# Editing a minibinder against MazG

The target is MazG nucleotide pyrophosphohydrolase from Actinomycetes, possibly a single domain of it: MAKPSVSIIGSFRKHYAEILSAVKEFEAVGMIVNSPAVSRIVNPGEEYVRFESDPPHSLDHHIQSITLEKILASDFVYVVAPGGYVGRTTCYELGRVHERGVSVYFSEPVRDLPIEILPGAVLQPAVLASMMLRLYGA

The starting design is a 70-residue minibinder: QEEEEEEALFRRLGMSKKDQREFRYMKREAKANGPDNEEDEREVFRYYRKRFGQRELIRIFVMFFYLVQQ

A model of the two together, with the target as the first chain:
């Protein structure tokens, strides 16, 4: 059985280090991270973060569409939400993920989201990565 | 709350009555055996991998792990 794929989403502007740490946790157990790419961010501090791996000179909405397609192709989605914060882009992505039926897990409880978050969906990246390793790594 | 989370999973995946009974049985056994019992996890994987795709299997396994810890 192939190892699962995951996308990590959240506010890259506010929580880049936490997102990168989560990516590393999932990659350390051999999972494929569809988004984000682990390359350096080329436009730090802007609302719509670009990655080194993104096509050069693409319009921001085109890059968002490519990213969303990768997110929706994942076996599950992991949200990095320190302090319970999700930004507007993450909220949009969550709506699309929810409609597609892809399961979503969170680093912390998130308030003020228009979707239900079950208590069992809140767990740390290392815990979830360990579960995936046990399920698929044998 | 535990029952509510189970029912939500069963509804979402359209689990048969048999699959629901197996989930509850394996959960009871896993709680009795204690956390992180490798054989309990393998039993869940063996049963559901034949019946569900990868996305559903992940959902089942994560919920199982959470509920056993309760």
């Amino acid at each position: 059985m192939a190892k699962p794929s995951v996308s990590i989403i959240g506010s890259f502007r506010k929580h880049y280090a936490e997102i990168l740490s989560a990516v590393k946790e999932f990659e350390a157990v051999g999972m494929i991270v569809n988004s984000p790419a682990v390359s350096r961010i080329v436009n730090p501090g802007e609302e719509y973060v670009r990655f080194e791996s993104d096509p050069p000179h693409s319009l921001d909405h085109h890059i968002q569409s490519i990213t969303l397609e990768k997110i929706l192709a994942s076996d599950f989605v992991y949200v990095v939400a320190p302090g319970g914060y999700v930004g507007r882009t993450t909220c949009y992505e969550l709506g699309r993920v929810h409609e597609r039926g892809v399961s979503v897990y969170f680093s912390e409880p998130v308030r003020d989201l228009p979707i239900e978050i079950l208590p069992g969906a809140v767990l740390q990246p290392a815990v979830l990565a360990s579960m995936m390793l046990r399920l698929y790594g044998a | 709350q535990e029952e509510e989370e189970e029912e939500a999973l069963f509804r979402r995946l359209g689990m048969s009555k048999k699959d629901q009974r197996e989930f509850r049985y394996m959960k009871r056994e896993a709680k009795a055996n204690g956390p992180d019992n490798e054989e309990d996890e393998r039993e869940v994987f063996r049963y559901y991998r034949k019946r569900f795709g990868q996305r559903e299997l992940i959902r089942i396994f994560v919920m199982f792990f959470y509920l056993v810890q309760q």

The binder lays helix 4 across a hydrophobic patch that includes target F76, Y105, M131, M132 and L135, bordered by target D75 and exposed backbone. Binder helix 3 reaches target M1 and R134, and helix 1 meets target P119. All structures and outcomes here are computed, and none has been measured.

Each mutant is made from the running best, initially the starting design, and compared with it. Residues belong to the binder unless introduced as the target's.

## 1. I58T

I58, on helix 4, nestles against target P4, F76, M132 and Y136. What does threonine do here?

Prediction: The mutant ranks far lower, and no reliable binding pose emerges. A smaller, partly polar side chain probably fits this hydrophobic pocket poorly.

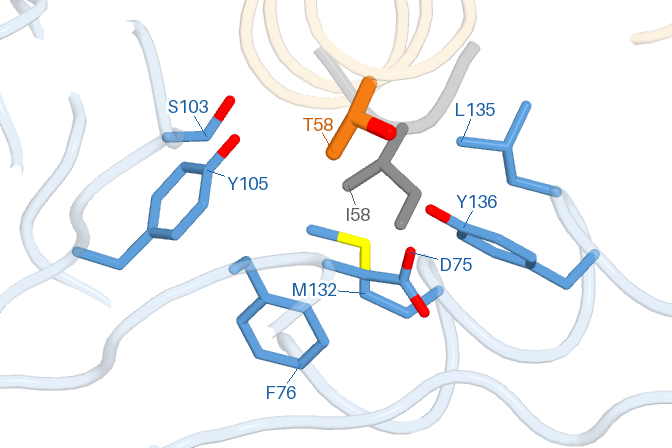
I58T near target F76 and M132, with the old side chain gray, the new one orange and target residues blue. Throughout, dashed lines are the polar contacts of just the one model drawn; only those that persist from model to model count as bonds in the text.

## 2. E5L/I58M

E5, on helix 1, rests on target P119, while I58 occupies the pocket at target F76. How do leucine and methionine fare?

Prediction: Predicted affinity falls sharply, leaving the binder's placement uncertain. Flexible methionine may fit less well than branched isoleucine, but either edit could be responsible.

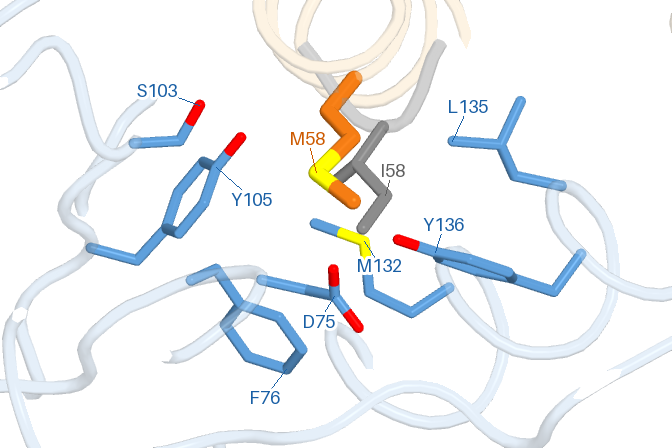
I58M beside target F76, Y105 and M132.

## 3. M63Y/Y66L

On helix 4, M63 grazes target L118, and Y66 lies against target P119 and G120. What if the tyrosine changes position?

Prediction: The pair is disfavored by the calculation. Y63 meets target P119, and L66 touches target G120, L123 and M131. Q54 shifts its packing from target P4 and Y136 to target A2. The new contacts apparently do not repay those lost.

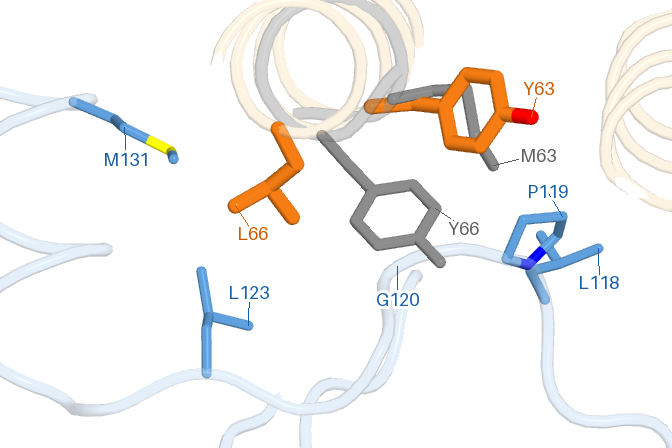
M63Y/Y66L with target P119, G120, L123 and M131.

## 4. Q54E/R55L

On helix 4, Q54 hydrogen-bonds to target D75 and Y136, and R55 to the backbone of target L72, A73 and S74. What follows from glutamate and leucine?

Prediction: The edits are predicted to weaken binding greatly, and the pose is unresolved. Adding a negative charge and removing a positive one beside acidic target D75 is a likely cause, along with losing arginine's hydrogen bonds.

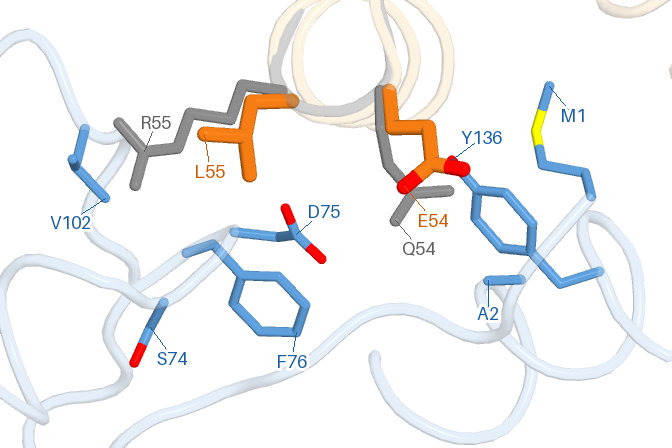
Q54E/R55L laid onto the earlier design's pose, near target S74, D75 and Y136.

## 5. R55Q

Besides bonding to the backbone, R55 leans on target D75 and V102. How does polar, neutral glutamine compare?

Prediction: It ranks far lower, with no dependable pose. Polarity alone seems insufficient without arginine's reach and charge.

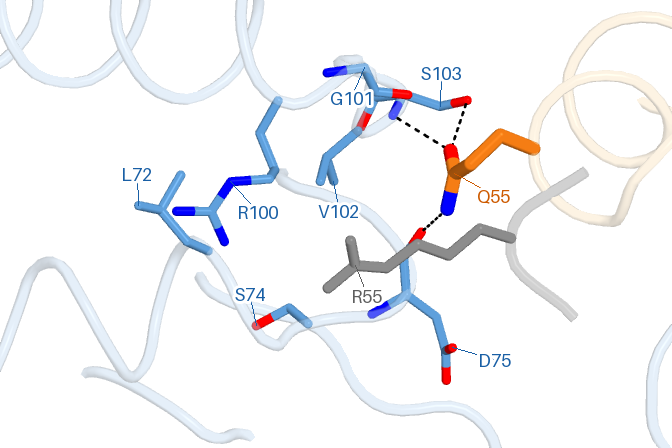
R55Q near target L72, S74 and D75.

## 6. E5N/F45Y

E5 touches target P119, and F45, on helix 3, sits against target M1 and L135. What do a short amide and an added hydroxyl bring?

Prediction: Predicted affinity is about level, and neither edit is kept. Y45 retains the packing and hydrogen-bonds to the backbone of target M1, while N5 only skims target L118 and P119. A gain and a loss may cancel.

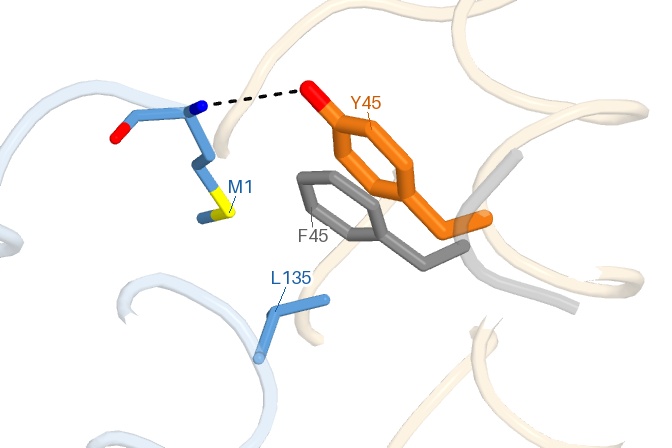
F45Y with target M1 and L135.

## 7. I58F/Y66F

I58 sits in the pocket at target F76, and Y66 covers target P119 and G120. What happens with phenylalanine at both?

Prediction: The calculation strongly disfavors the mutant and cannot place it confidently. A ring may crowd the pocket, though the loss of the Y66 hydroxyl is not tested separately.

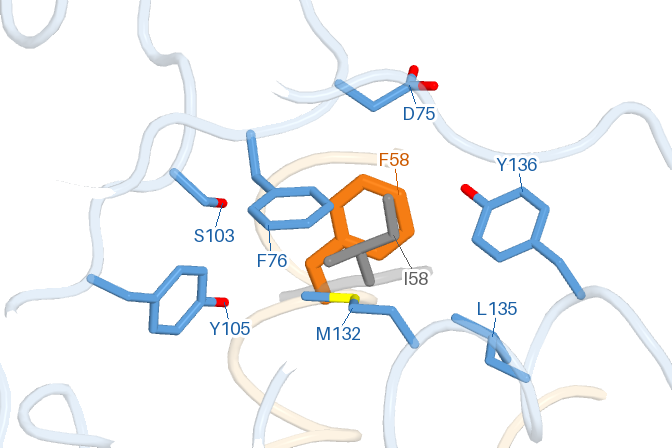
I58F among target F76, M132 and Y136.

## 8. E5Q/M63L

E5 contacts target P119, and M63 brushes target L118. What comes of neutralizing one and shortening the other?

Prediction: Predicted affinity rises, and both edits enter the running best. Q5 lies against target L118 and P119 and hydrogen-bonds to the backbone of target G120, while L63 makes no lasting contact. Among other shifts, D36 gains a salt bridge to target R134. These polar contacts may help, but neither edit can take sole credit.

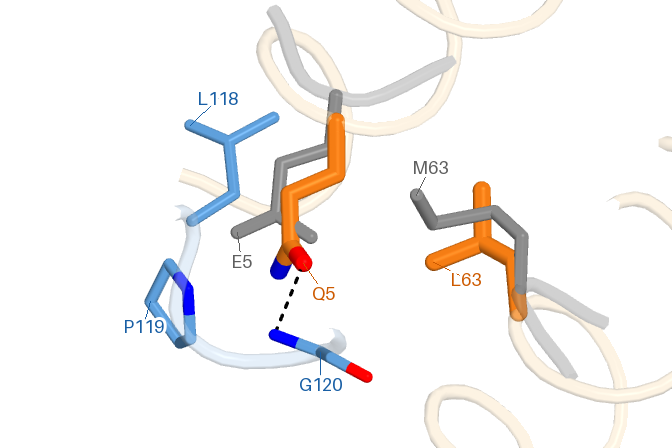
E5Q/M63L with target L118, P119 and G120.

## 9. E41G

E41, on helix 3, forms a salt bridge with target R134. What if its side chain is removed?

Prediction: The mutant ranks lower. The binder adopts a different pose, with G41 just grazing target D112. The salt bridge probably helps position helix 3, which glycine may also loosen.

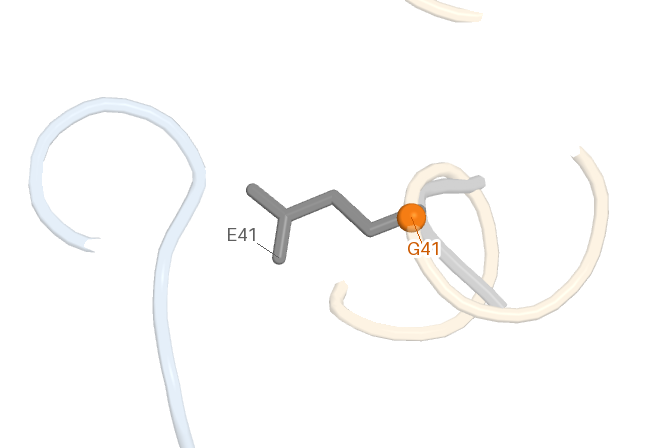
E41G, with the old binder laid onto the new pose.

## 10. F61L

F61, on helix 4, rests against target L135. How does a smaller hydrophobic residue do?

Prediction: F61L is favored by the calculation and joins E5Q/M63L in the running best. L61 still touches target L135. E38 gains packing with target R134, F45 with target Y136 and R49 with target M1, although Q5 loses its hydrogen bond. Less bulk may let helix 3 settle closer.

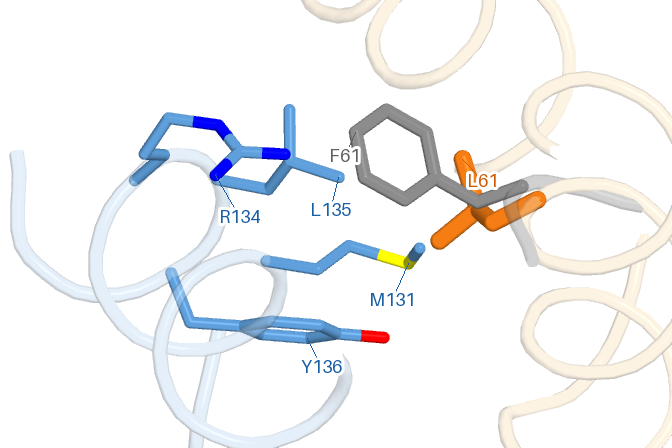
F61L beside target M131, R134 and L135.

## 11. I58T/F65W

I58 now contacts target P4, D75, F76, Y105 and M132. Farther along helix 4, F65 meets target V127 and M131. What if one shrinks and the other grows?

Prediction: Predicted affinity falls steeply, and no clear pose is found. I58T alone behaves similarly in mutant 1, so tryptophan's own effect is unknown.

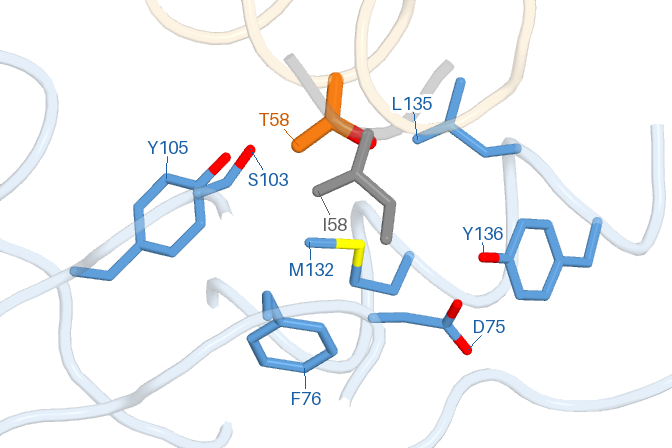
I58T with target D75, F76 and Y105.

## 12. E41T/R42M

E41 pairs with target R134, while its helix 3 neighbor R42 lightly touches target R134 and L135. How do two uncharged residues compare?

Prediction: The mutant ranks far lower. Both new side chains contact target L135, but the E41 salt bridge is gone. Packing apparently cannot replace what the charged pair provides.

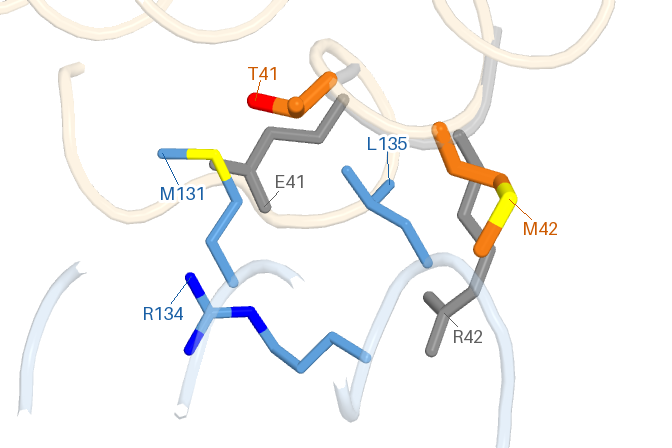
E41T/R42M near target R134 and L135.

## 13. R12M/V62G

R12, on helix 1, just reaches target G101, and V62, on helix 4, presses on target Y105. What do methionine and glycine change?

Prediction: Together they are predicted to weaken binding severely, with no trustworthy pose. Glycine probably leaves a gap and destabilizes the helix, though R12M may contribute.

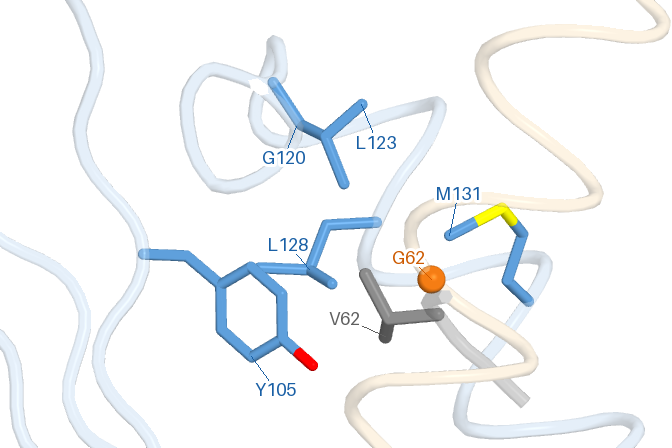
V62G near target Y105, L123 and L128.

## 14. V62M

V62 has target Y105 as its packing partner. What about a longer side chain?

Prediction: Methionine is disfavored by the calculation. M62 reaches target Y105, L123, L128 and M131, but I58 loses target M132 and F65 loses target V127. The extra length may displace neighboring residues.

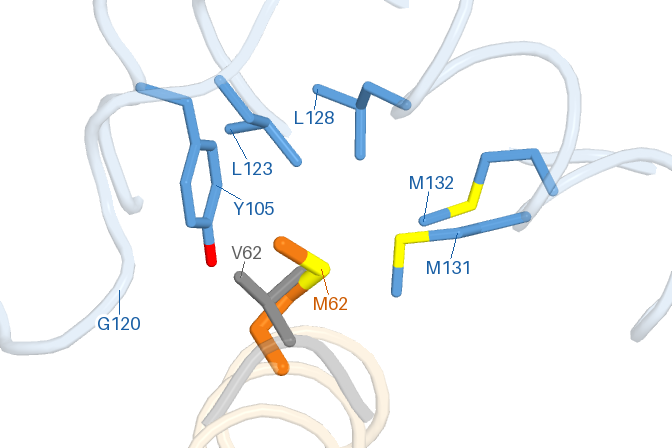
V62M among target Y105, L123, L128 and M131.

## 15. F45L

F45 now spans target M1, L135 and Y136. How does leucine fare in place of this ring?

Prediction: Predicted affinity falls. L45 keeps only target L135, and Q54 trades its hydrogen bond to target Y136 for one to target D75. Since the mutant carrying Y45 holds level, an aromatic ring's breadth seems useful here.

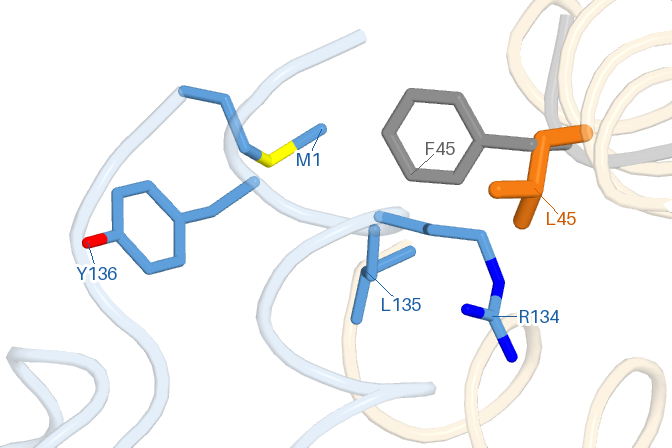
F45L with target M1, L135 and Y136.

## 16. Q1M/R55L

Q1, in the terminal loop, brushes target P119, and R55 hydrogen-bonds to the backbone of target L72 and S74. What if both become hydrophobic?

Prediction: The mutant ranks far lower and cannot be placed reliably. Leucine's side chain donates no hydrogen bonds, making R55L the likelier cause, although it is not isolated.

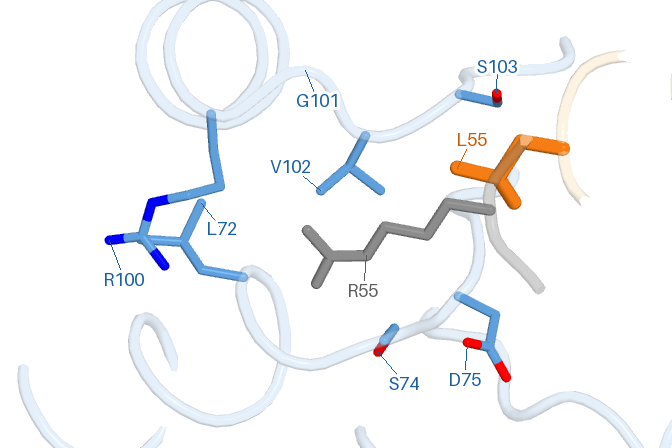
R55L near target L72, S74 and D75.

## 17. R42A

R42 makes only glancing contact with target R134 and L135. What does trimming it to alanine do?

Prediction: The edit is predicted to weaken binding greatly. A42 has no persistent target contact, but so small a change in contacts does not explain so large a drop.

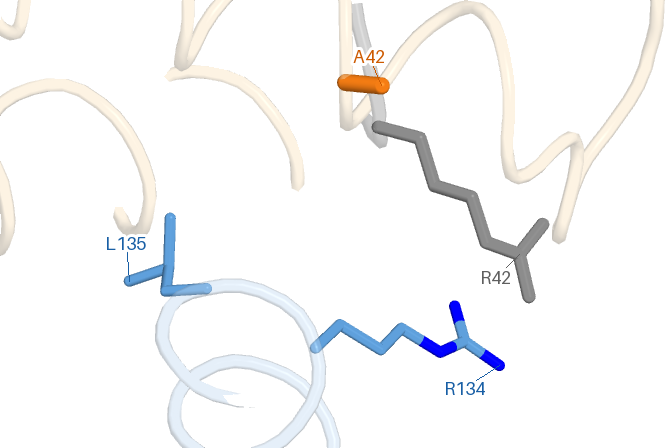
R42A beside target R134 and L135.

## 18. R55K

R55 bonds to the backbone of target L72 and S74, next to target D75 and V102. How does lysine, also positive, compare?

Prediction: Lysine ranks lower. K55 still lies against target D75 and V102 but loses the backbone bonds. The drop is milder than with glutamine, suggesting that both charge and arginine's hydrogen-bond geometry matter.

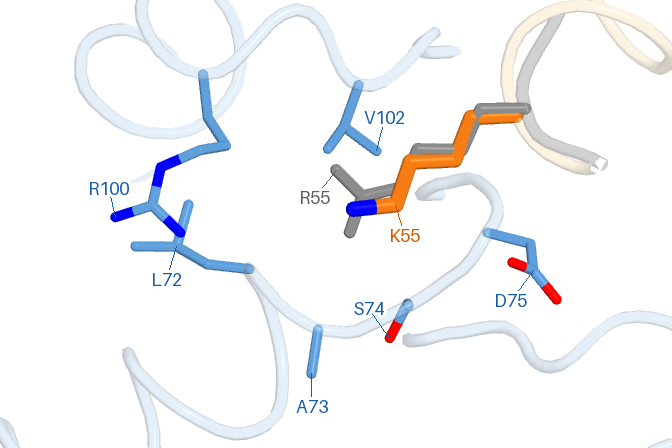
R55K with target L72, S74, D75 and V102.

## What this target wants

The overall best design carries E5Q/F61L/M63L and ranks far higher than the start: QEEEQEEALFRRLGMSKKDQREFRYMKREAKANGPDNEEDEREVFRYYRKRFGQRELIRILVLFFYLVQQ

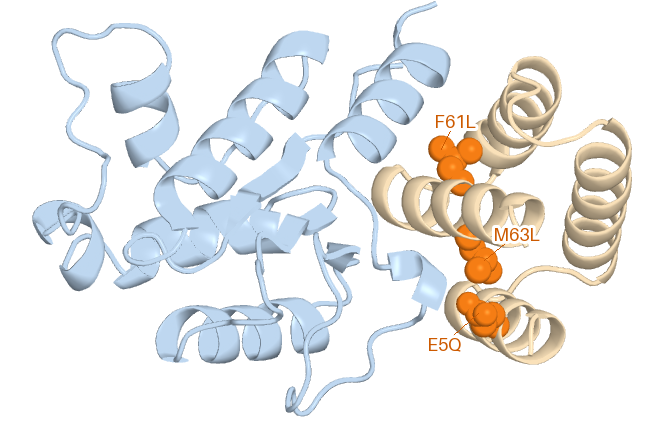
The final complex, with the target pale blue, the binder pale orange and the E5Q/F61L/M63L side chains as orange spheres.

The predictions favor a closely fitted hydrophobic face on helix 4: isoleucine at 58 in the pocket at target F76, valine at 62 against target Y105, and leucine rather than phenylalanine at 61. Beside it, they favor arginine at 55, bonding to the target backbone near target D75. Q54, R59, F65 and Y66 extend this interface, though none is edited alone.

On helix 3, the calculation prefers an aromatic ring at 45, glutamate at 41 facing target R134, and arginine at 42 despite its slight contact. At the rim, Q5 and L63 are favored as a pair.

The predictions argue against stripping charge from positions 41, 42 or 55, placing glycine in the interface helices, and changing side-chain size or shape at 58 or 62, even when a longer residue touches more of the target.